# Reading an acidic target surface through a minibinder's substitutions

The target is a YopX protein domain-containing protein from a marine sediment metagenome; the sequence may be one domain of it. Its binding site is built from strands and the loops around them, with many acidic side chains set among nonpolar ones. The binder is a 74-residue minibinder rich in arginine. Structures and outcomes here are all computed: they are predictions about binding, not measurements of it.

Target sequence: MTPDCKGDYLPHIMYGGKMSYRRKDGAYFIWWEGVVSWCLSDELGMAETGHWIGEHMDVEGDYDPTMGATGIATVTEI

Starting binder: GPPRVFRVERREAPPLTPEEERQARALYEKIEREGVEALSREERQAVRRLRRANPLVGRAFYRRERRRARRRAA

In the starting model, the binder's first strand, from Phe6 to Arg11, pairs through its backbone with target residues including Gly7, Tyr9, Thr74 and Thr76. Helices 2 and 3 reach the rest of the site, where their arginines meet target acids such as Glu33, Glu55 and Asp64.

## 1. Mutant F61W

Q: What does F61W do on the binder's helix 3?

A: It is predicted to be tolerated, ranking about level with the start, which remains the best design so far. Phe61 only grazes target Glu55, and Trp61 has no lasting target contact. Elsewhere, binder Arg48 and Arg51 lose salt bridges with Glu55, while Glu12 gains a hydrogen bond to target Thr70. These shifts may offset each other.

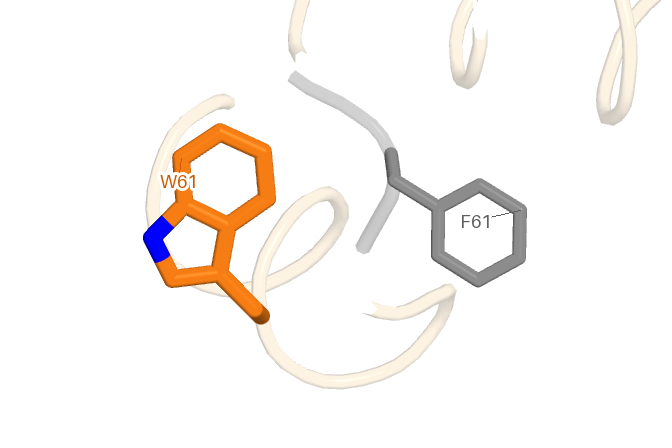
Close-up of F61W, old binder laid onto the new pose, with the old side chain gray, the new one orange and target residues blue; none is close enough to be drawn. These views use one predicted model apiece and draw its polar contacts as dashes; the text goes by what most predictions agree on, which may be fewer bonds.

## 2. Mutant F6N, A69L

Q: What happens when F6N, on strand 1, is combined with A69L, on helix 3?

A: The mutant ranks worse, so the starting design stays in place. Phe6 lies against target Tyr21, Val59, Glu60, Val75, Thr76 and Glu77; Asn6 keeps the backbone hydrogen bond with Tyr9 but touches only Tyr21 and Val75. Leu69 loses the contacts Ala69 made with target Val35 and Val36. Asparagine is probably too small and polar to replace phenylalanine, though the pair hides each substitution's share.

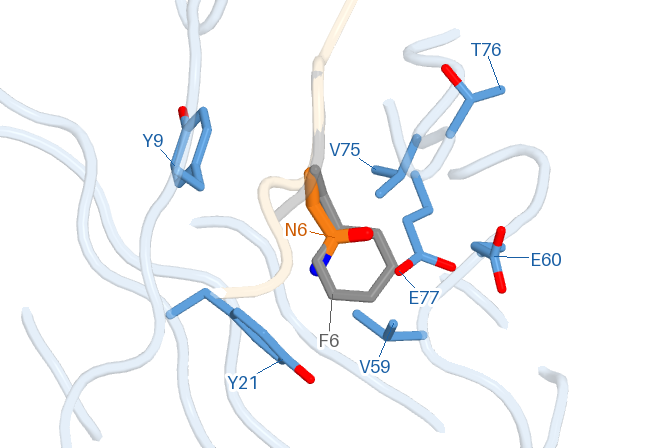
Close-up of F6N with target residues Tyr9, Tyr21, Val59, Glu60, Val75, Thr76 and Glu77.

## 3. Mutant F6L, R51V

Q: Can a nonpolar leucine serve at position 6, in F6L, alongside R51V on helix 2?

A: This pair underperforms in silico, and the best design so far is unchanged. Leu6 keeps the backbone bond with target Tyr9 and still meets Tyr21, Val59, Val75 and Glu77, but no longer Glu60 or Thr76. Val51 still touches target Asp64, without Arg51's salt bridges to Glu55 and Asp64. Lost aromatic surface and lost charge may both matter; the two are not separated.

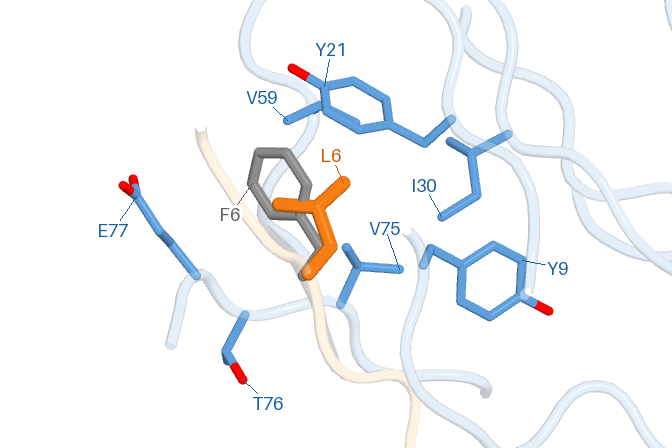
Close-up of F6L with target residues Tyr9, Tyr21, Ile30, Val59, Val75, Thr76 and Glu77.

## 4. Mutant R63Q, E65Q

Q: What if two charges on helix 3 are neutralized together, by R63Q and E65Q?

A: Little changes: the mutant ranks about the same and is not carried forward. Arg63 gives up a salt bridge with target Glu48, while Glu65 had only a marginal contact with target Glu55, another acid. Neither glutamine has a lasting target contact. Removing one favorable and one unfavorable charge pairing may roughly balance out.

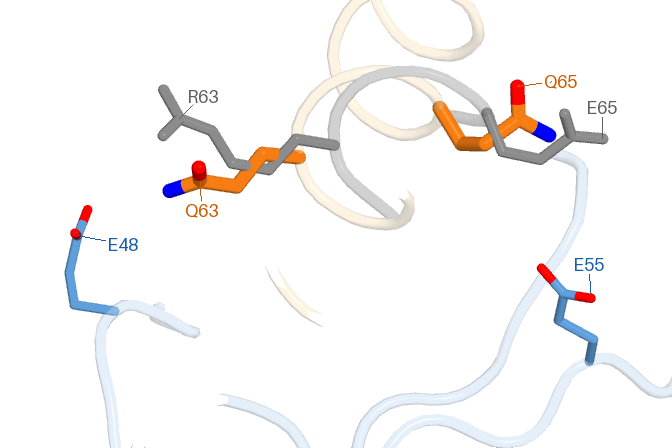
Close-up of R63Q and E65Q with target residues Glu48 and Glu55.

## 5. Mutant R4Y, R7Y

Q: How does the binder fare with tyrosines near its start, through R4Y in the loop and R7Y on strand 1?

A: The pair is predicted to weaken binding, and the starting design holds. Arg4 forms salt bridges with target Asp58 and Glu77; Arg7 forms one with Asp8, plus a backbone hydrogen bond with Thr76. The model does not place the tyrosines reliably, so their new contacts cannot be read. Losing both positive charges opposite acids is a possible reason.

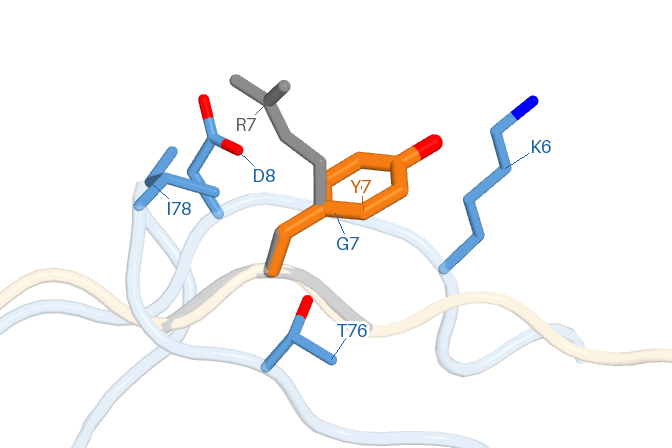
Close-up of R7Y with target residues Lys6, Gly7, Asp8, Thr76 and Ile78.

## 6. Mutant F6Q

Q: What does F6Q do when it is the only substitution?

A: It ranks worse, and this time no partner clouds the reading. Gln6 keeps the backbone bond with target Tyr9, still touches Tyr21, Val59, Val75 and Glu77, and adds a side-chain hydrogen bond to the backbone of Glu77. Even so, contact with Glu60 and Thr76 goes, as does binder Val8's contact with Val75. The added polar bond probably does not repay the lost aromatic, nonpolar surface.

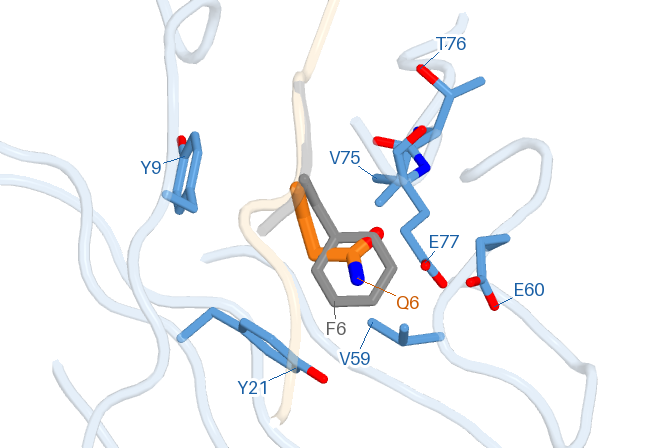
Close-up of F6Q with target residues Tyr9, Tyr21, Val59, Glu60, Val75, Thr76 and Glu77.

## 7. Mutant V5A

Q: Does trimming the loop residue before strand 1, by V5A, matter?

A: Hardly: it is predicted to be tolerated, and the best design so far stays put. Val5 touches target Leu10 and Ile78 and shares a backbone hydrogen bond with Ile78. Ala5 keeps that bond and the Ile78 contact, losing only Leu10. The smaller side chain may suffice because so much of the contact survives.

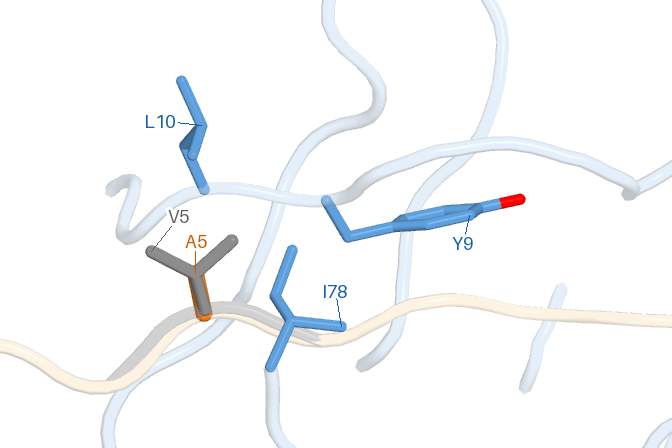
Close-up of V5A with target residues Tyr9, Leu10 and Ile78.

## 8. Mutant F6H, E12S

Q: Is histidine an alternative at position 6, in F6H, with E12S in the loop after strand 1?

A: The mutant underperforms in silico and is set aside. Phe6 has its broad contact around target Tyr21 and Val75, whereas Glu12 has only a fleeting one with Gly71. Neither new side chain is placed with confidence, so the contacts cannot explain the result. Histidine's greater polarity may suit this nonpolar contact poorly, but E12S could also contribute.

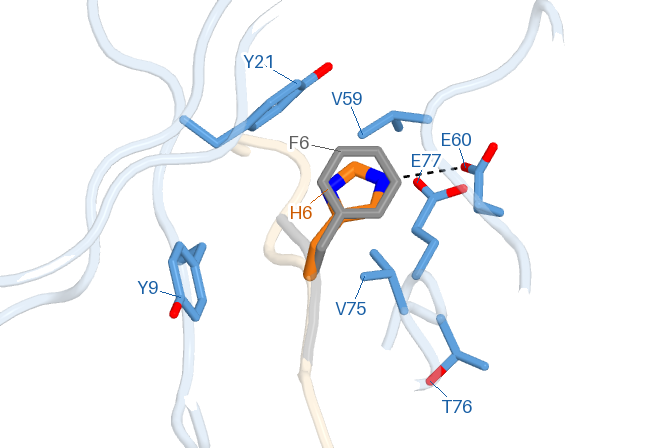
Close-up of F6H with target residues Tyr9, Tyr21, Val59, Glu60, Val75, Thr76 and Glu77.

## 9. Mutant R59L

Q: Does helix 3 need its arginine at position 59, or will R59L do?

A: R59L ranks about the same, leaving the best design so far as it was. Arg59 rests against target Met67, and so does Leu59. A nonpolar side chain next to methionine is a reasonable match, which may be why the lost charge costs little.

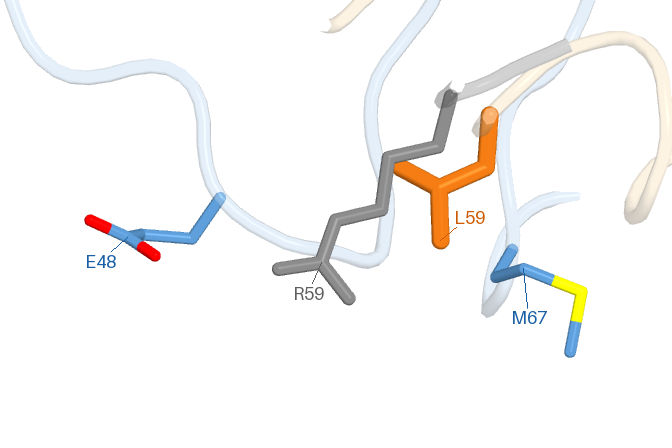
Close-up of R59L with target residues Glu48 and Met67.

## 10. Mutant F6M, R48Y

Q: Can methionine stand in at position 6, in F6M, with R48Y on helix 2?

A: This combination ranks worse, and the starting design is still the one to beat. Met6 retains the backbone bond with target Tyr9 and contacts with Tyr21, Val59, Val75 and Glu77, but loses Glu60 and Thr76. Tyr48 swaps Arg48's salt bridge with target Glu55 for a glancing touch. Lost aromatic surface and lost charge are both plausible causes, and the pair cannot divide them.

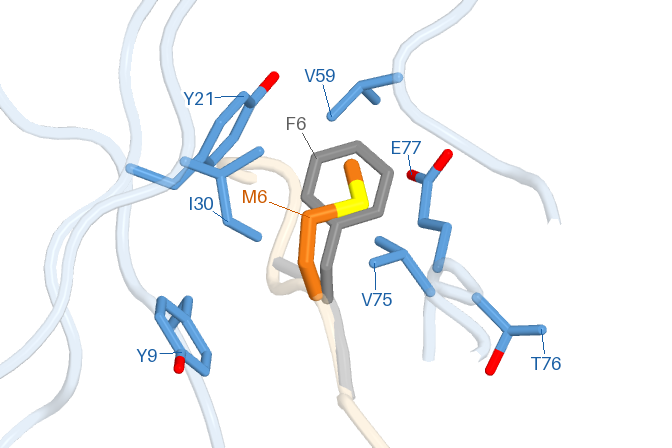
Close-up of F6M with target residues Tyr9, Tyr21, Ile30, Val59, Val75, Thr76 and Glu77.

## 11. Mutant L56E, R67E

Q: What do two new acids on helix 3, L56E and R67E, do?

A: Together they outperform the start in silico, and this mutant becomes the best design so far. None of the side chains, old or new, has a lasting target contact, so the interface does not explain the gain. One possibility is that Glu67 eases repulsion among the binder's own crowded arginines. Neither substitution can be credited alone.

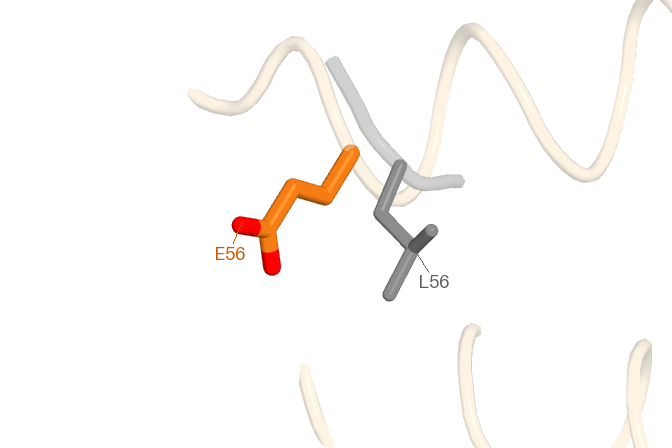
Close-up of L56E; no target residue is close enough to be drawn.

## 12. Mutant R7Y, R48S

Q: How does R7Y on strand 1 fare with R48S on helix 2, now in the design carrying Glu56 and Glu67?

A: It ranks far worse, and the Glu56/Glu67 design is kept. Tyr7 preserves the backbone bond with target Thr76 and touches Lys6, Gly7 and Ile78, but Arg7's salt bridge with Asp8 is gone. So is Arg48's with Glu55. Farther off, binder Pro55 loses target Pro65 and Thr66. The missing charges may contribute, yet the contacts do not clearly account for so large a drop.

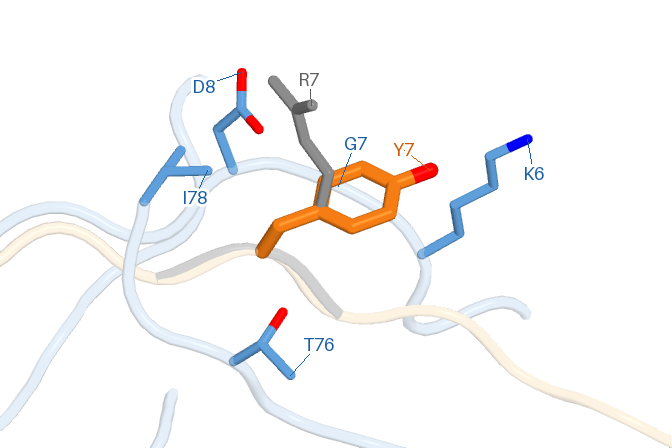
Close-up of R7Y with target residues Lys6, Gly7, Asp8, Thr76 and Ile78.

## 13. Mutant V57L

Q: What does the slightly larger nonpolar side chain of V57L bring to helix 3?

A: It is predicted to be advantageous, and Leu57 is carried forward in the new best design so far. Neither Val57 nor Leu57 has a lasting target contact, so the benefit does not come from a visible new one. The bulkier leucine may instead help the binder's own packing.

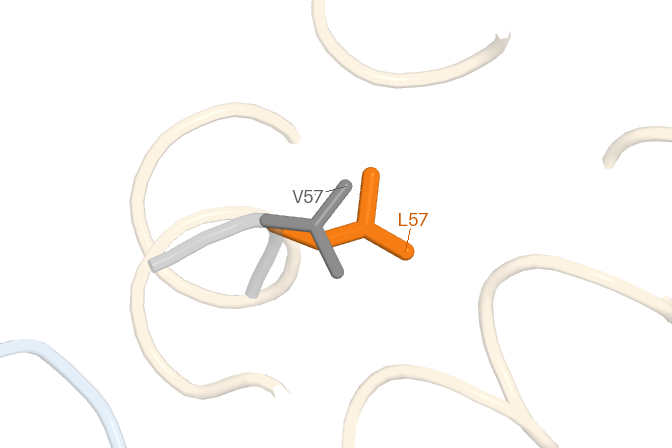
Close-up of V57L; no target residue is close enough to be drawn.

## 14. Mutant F61A

Q: Position 61 returns with a much smaller side chain: what does F61A do?

A: It is predicted to be strongly damaging and is not kept. Phe61 has only a marginal contact with target Glu55, and Ala61 has none. The losses appear elsewhere: binder Arg70 drops its salt bridge with target Glu33, and Ala69 its contact with Val35. Since tryptophan was tolerated here, a large aromatic side chain may help support the helix.

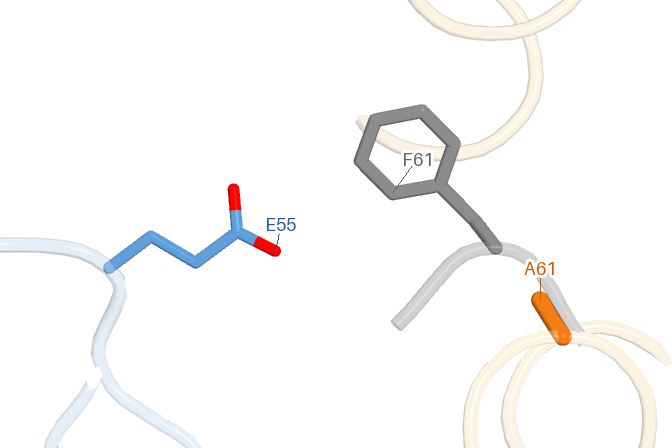
Close-up of F61A with target residue Glu55.

## 15. Mutant R7Q, R59L

Q: What if position 7 becomes polar but uncharged, in R7Q, together with R59L?

A: The pair ranks about the same, so the best design so far does not change. Gln7 loses the salt bridge with target Asp8 but keeps the backbone bond with Thr76 and contact with Ile78. Leu59 still meets Met67 and also reaches Thr66. Losing the charge at position 7 thus need not be costly, perhaps because the other contacts remain.

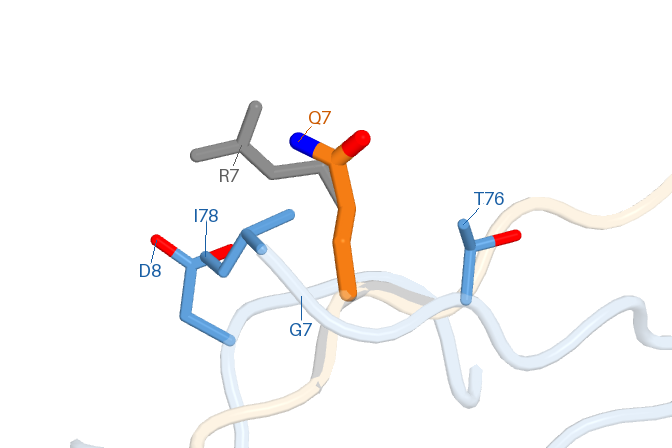
Close-up of R7Q with target residues Gly7, Asp8, Thr76 and Ile78.

## 16. Mutant A69D

Q: How does the end of helix 3 take a negative charge, in A69D?

A: Badly, in prediction: it ranks far worse and is dropped. Ala69 sits against target Val35, while Asp69 has no lasting target contact. Binder Arg70 also loses its salt bridge with Glu33, and Pro55 its contacts with Pro65 and Thr66. A charged side chain is probably a poor match for nonpolar Val35.

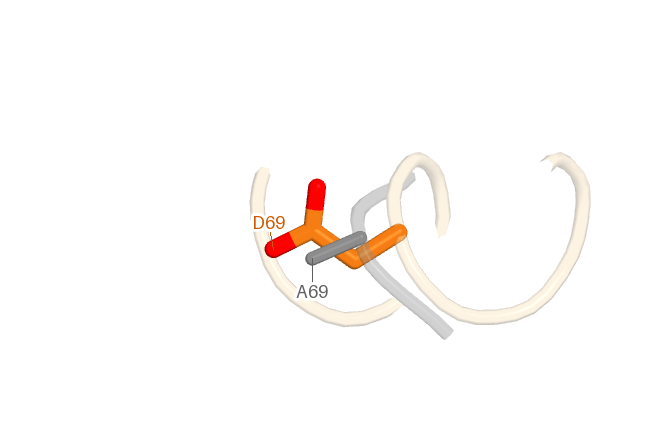
Close-up of A69D, old binder laid onto the new pose; no target residue is close enough to be drawn.

## 17. Mutant R52P, Y62F

Q: What follows from R52P on helix 2 and Y62F on helix 3?

A: The pair is predicted to strengthen binding and becomes the best design so far. Pro52 gives up Arg52's salt bridges with target Asp62 and Asp64, yet still touches Asp64 and Ile72. Phe62 keeps Tyr62's contact with Ile53 and adds one with Glu55. Losing a polar hydroxyl near isoleucine may help, but the gain belongs to the pair.

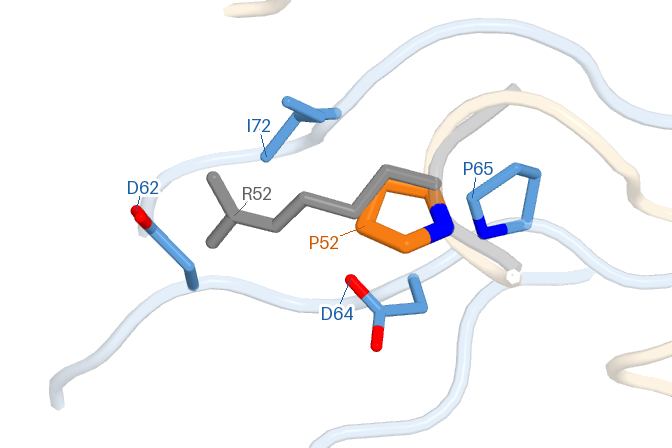
Close-up of R52P with target residues Asp62, Asp64, Pro65 and Ile72.

## 18. Mutant R51Y, P55W

Q: Do larger aromatics suit the helix 2 and helix 3 contacts, through R51Y and P55W?

A: The mutant ranks far worse, and the previous design stands. Tyr51 touches target Asp64 and Ile72 but lacks Arg51's salt bridges with Glu55 and Asp64. Trp55 keeps Thr66 and loses Pro65. Binder Val8, Arg10 and Ala13 also lose contacts, with Leu40, Thr2 and Ile72. The missing charge at 51 is a likely factor, though P55W may share the blame.

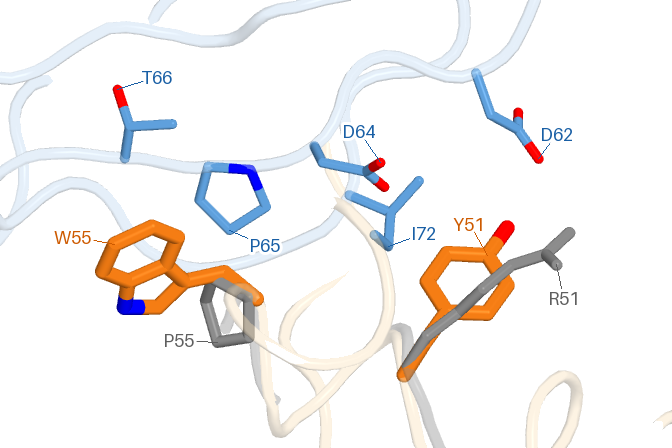
Close-up of R51Y and P55W, old binder laid onto the new pose, with target residues Asp62, Asp64, Pro65, Thr66 and Ile72.

## The final design

The overall best carries L56E, R67E, V57L, R52P and Y62F, and ranks far better than the start in prediction.

Final binder: GPPRVFRVERREAPPLTPEEERQARALYEKIEREGVEALSREERQAVRRLRPANPELGRAFFRRERERARRRAA

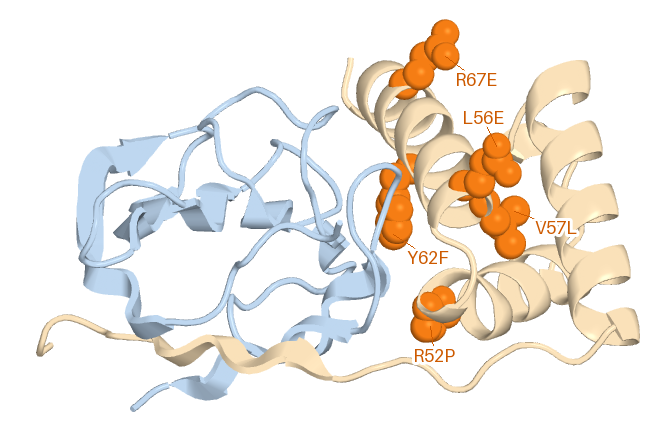
The whole final complex, target pale blue and binder pale orange, with the side chains that differ from the start as orange spheres.

## What this target wants from a binder

The predictions favor a strand whose backbone pairs with the target's own strands, anchored by phenylalanine at position 6. Glutamine alone ranks worse there, and asparagine, leucine, histidine and methionine do so in pairs. Keeping the backbone bond to target Tyr9 is evidently not enough.

Arginines facing the target's acids look useful, but not equally so. Arg51 meets Glu55 and Asp64, and both pairs that replace it rank worse. Arg4 was replaced only alongside Arg7, so its own value is unsettled. At position 7, glutamine is tolerated with R59L, while tyrosine appears only in losing pairs. Position 59 accepts leucine, and position 5 accepts alanine.

On helix 3, the predictions favor a small nonpolar residue at 69, near Val35, and a large aromatic at 61; aspartate and alanine, respectively, are the changes to avoid. Phenylalanine at 62 suits Ile53, although its gain came together with Pro52. Leu57 helps by itself, and Glu56 with Glu67 helps as a pair, without a clear explanation in the contacts. Residues away from the target therefore deserve attention too.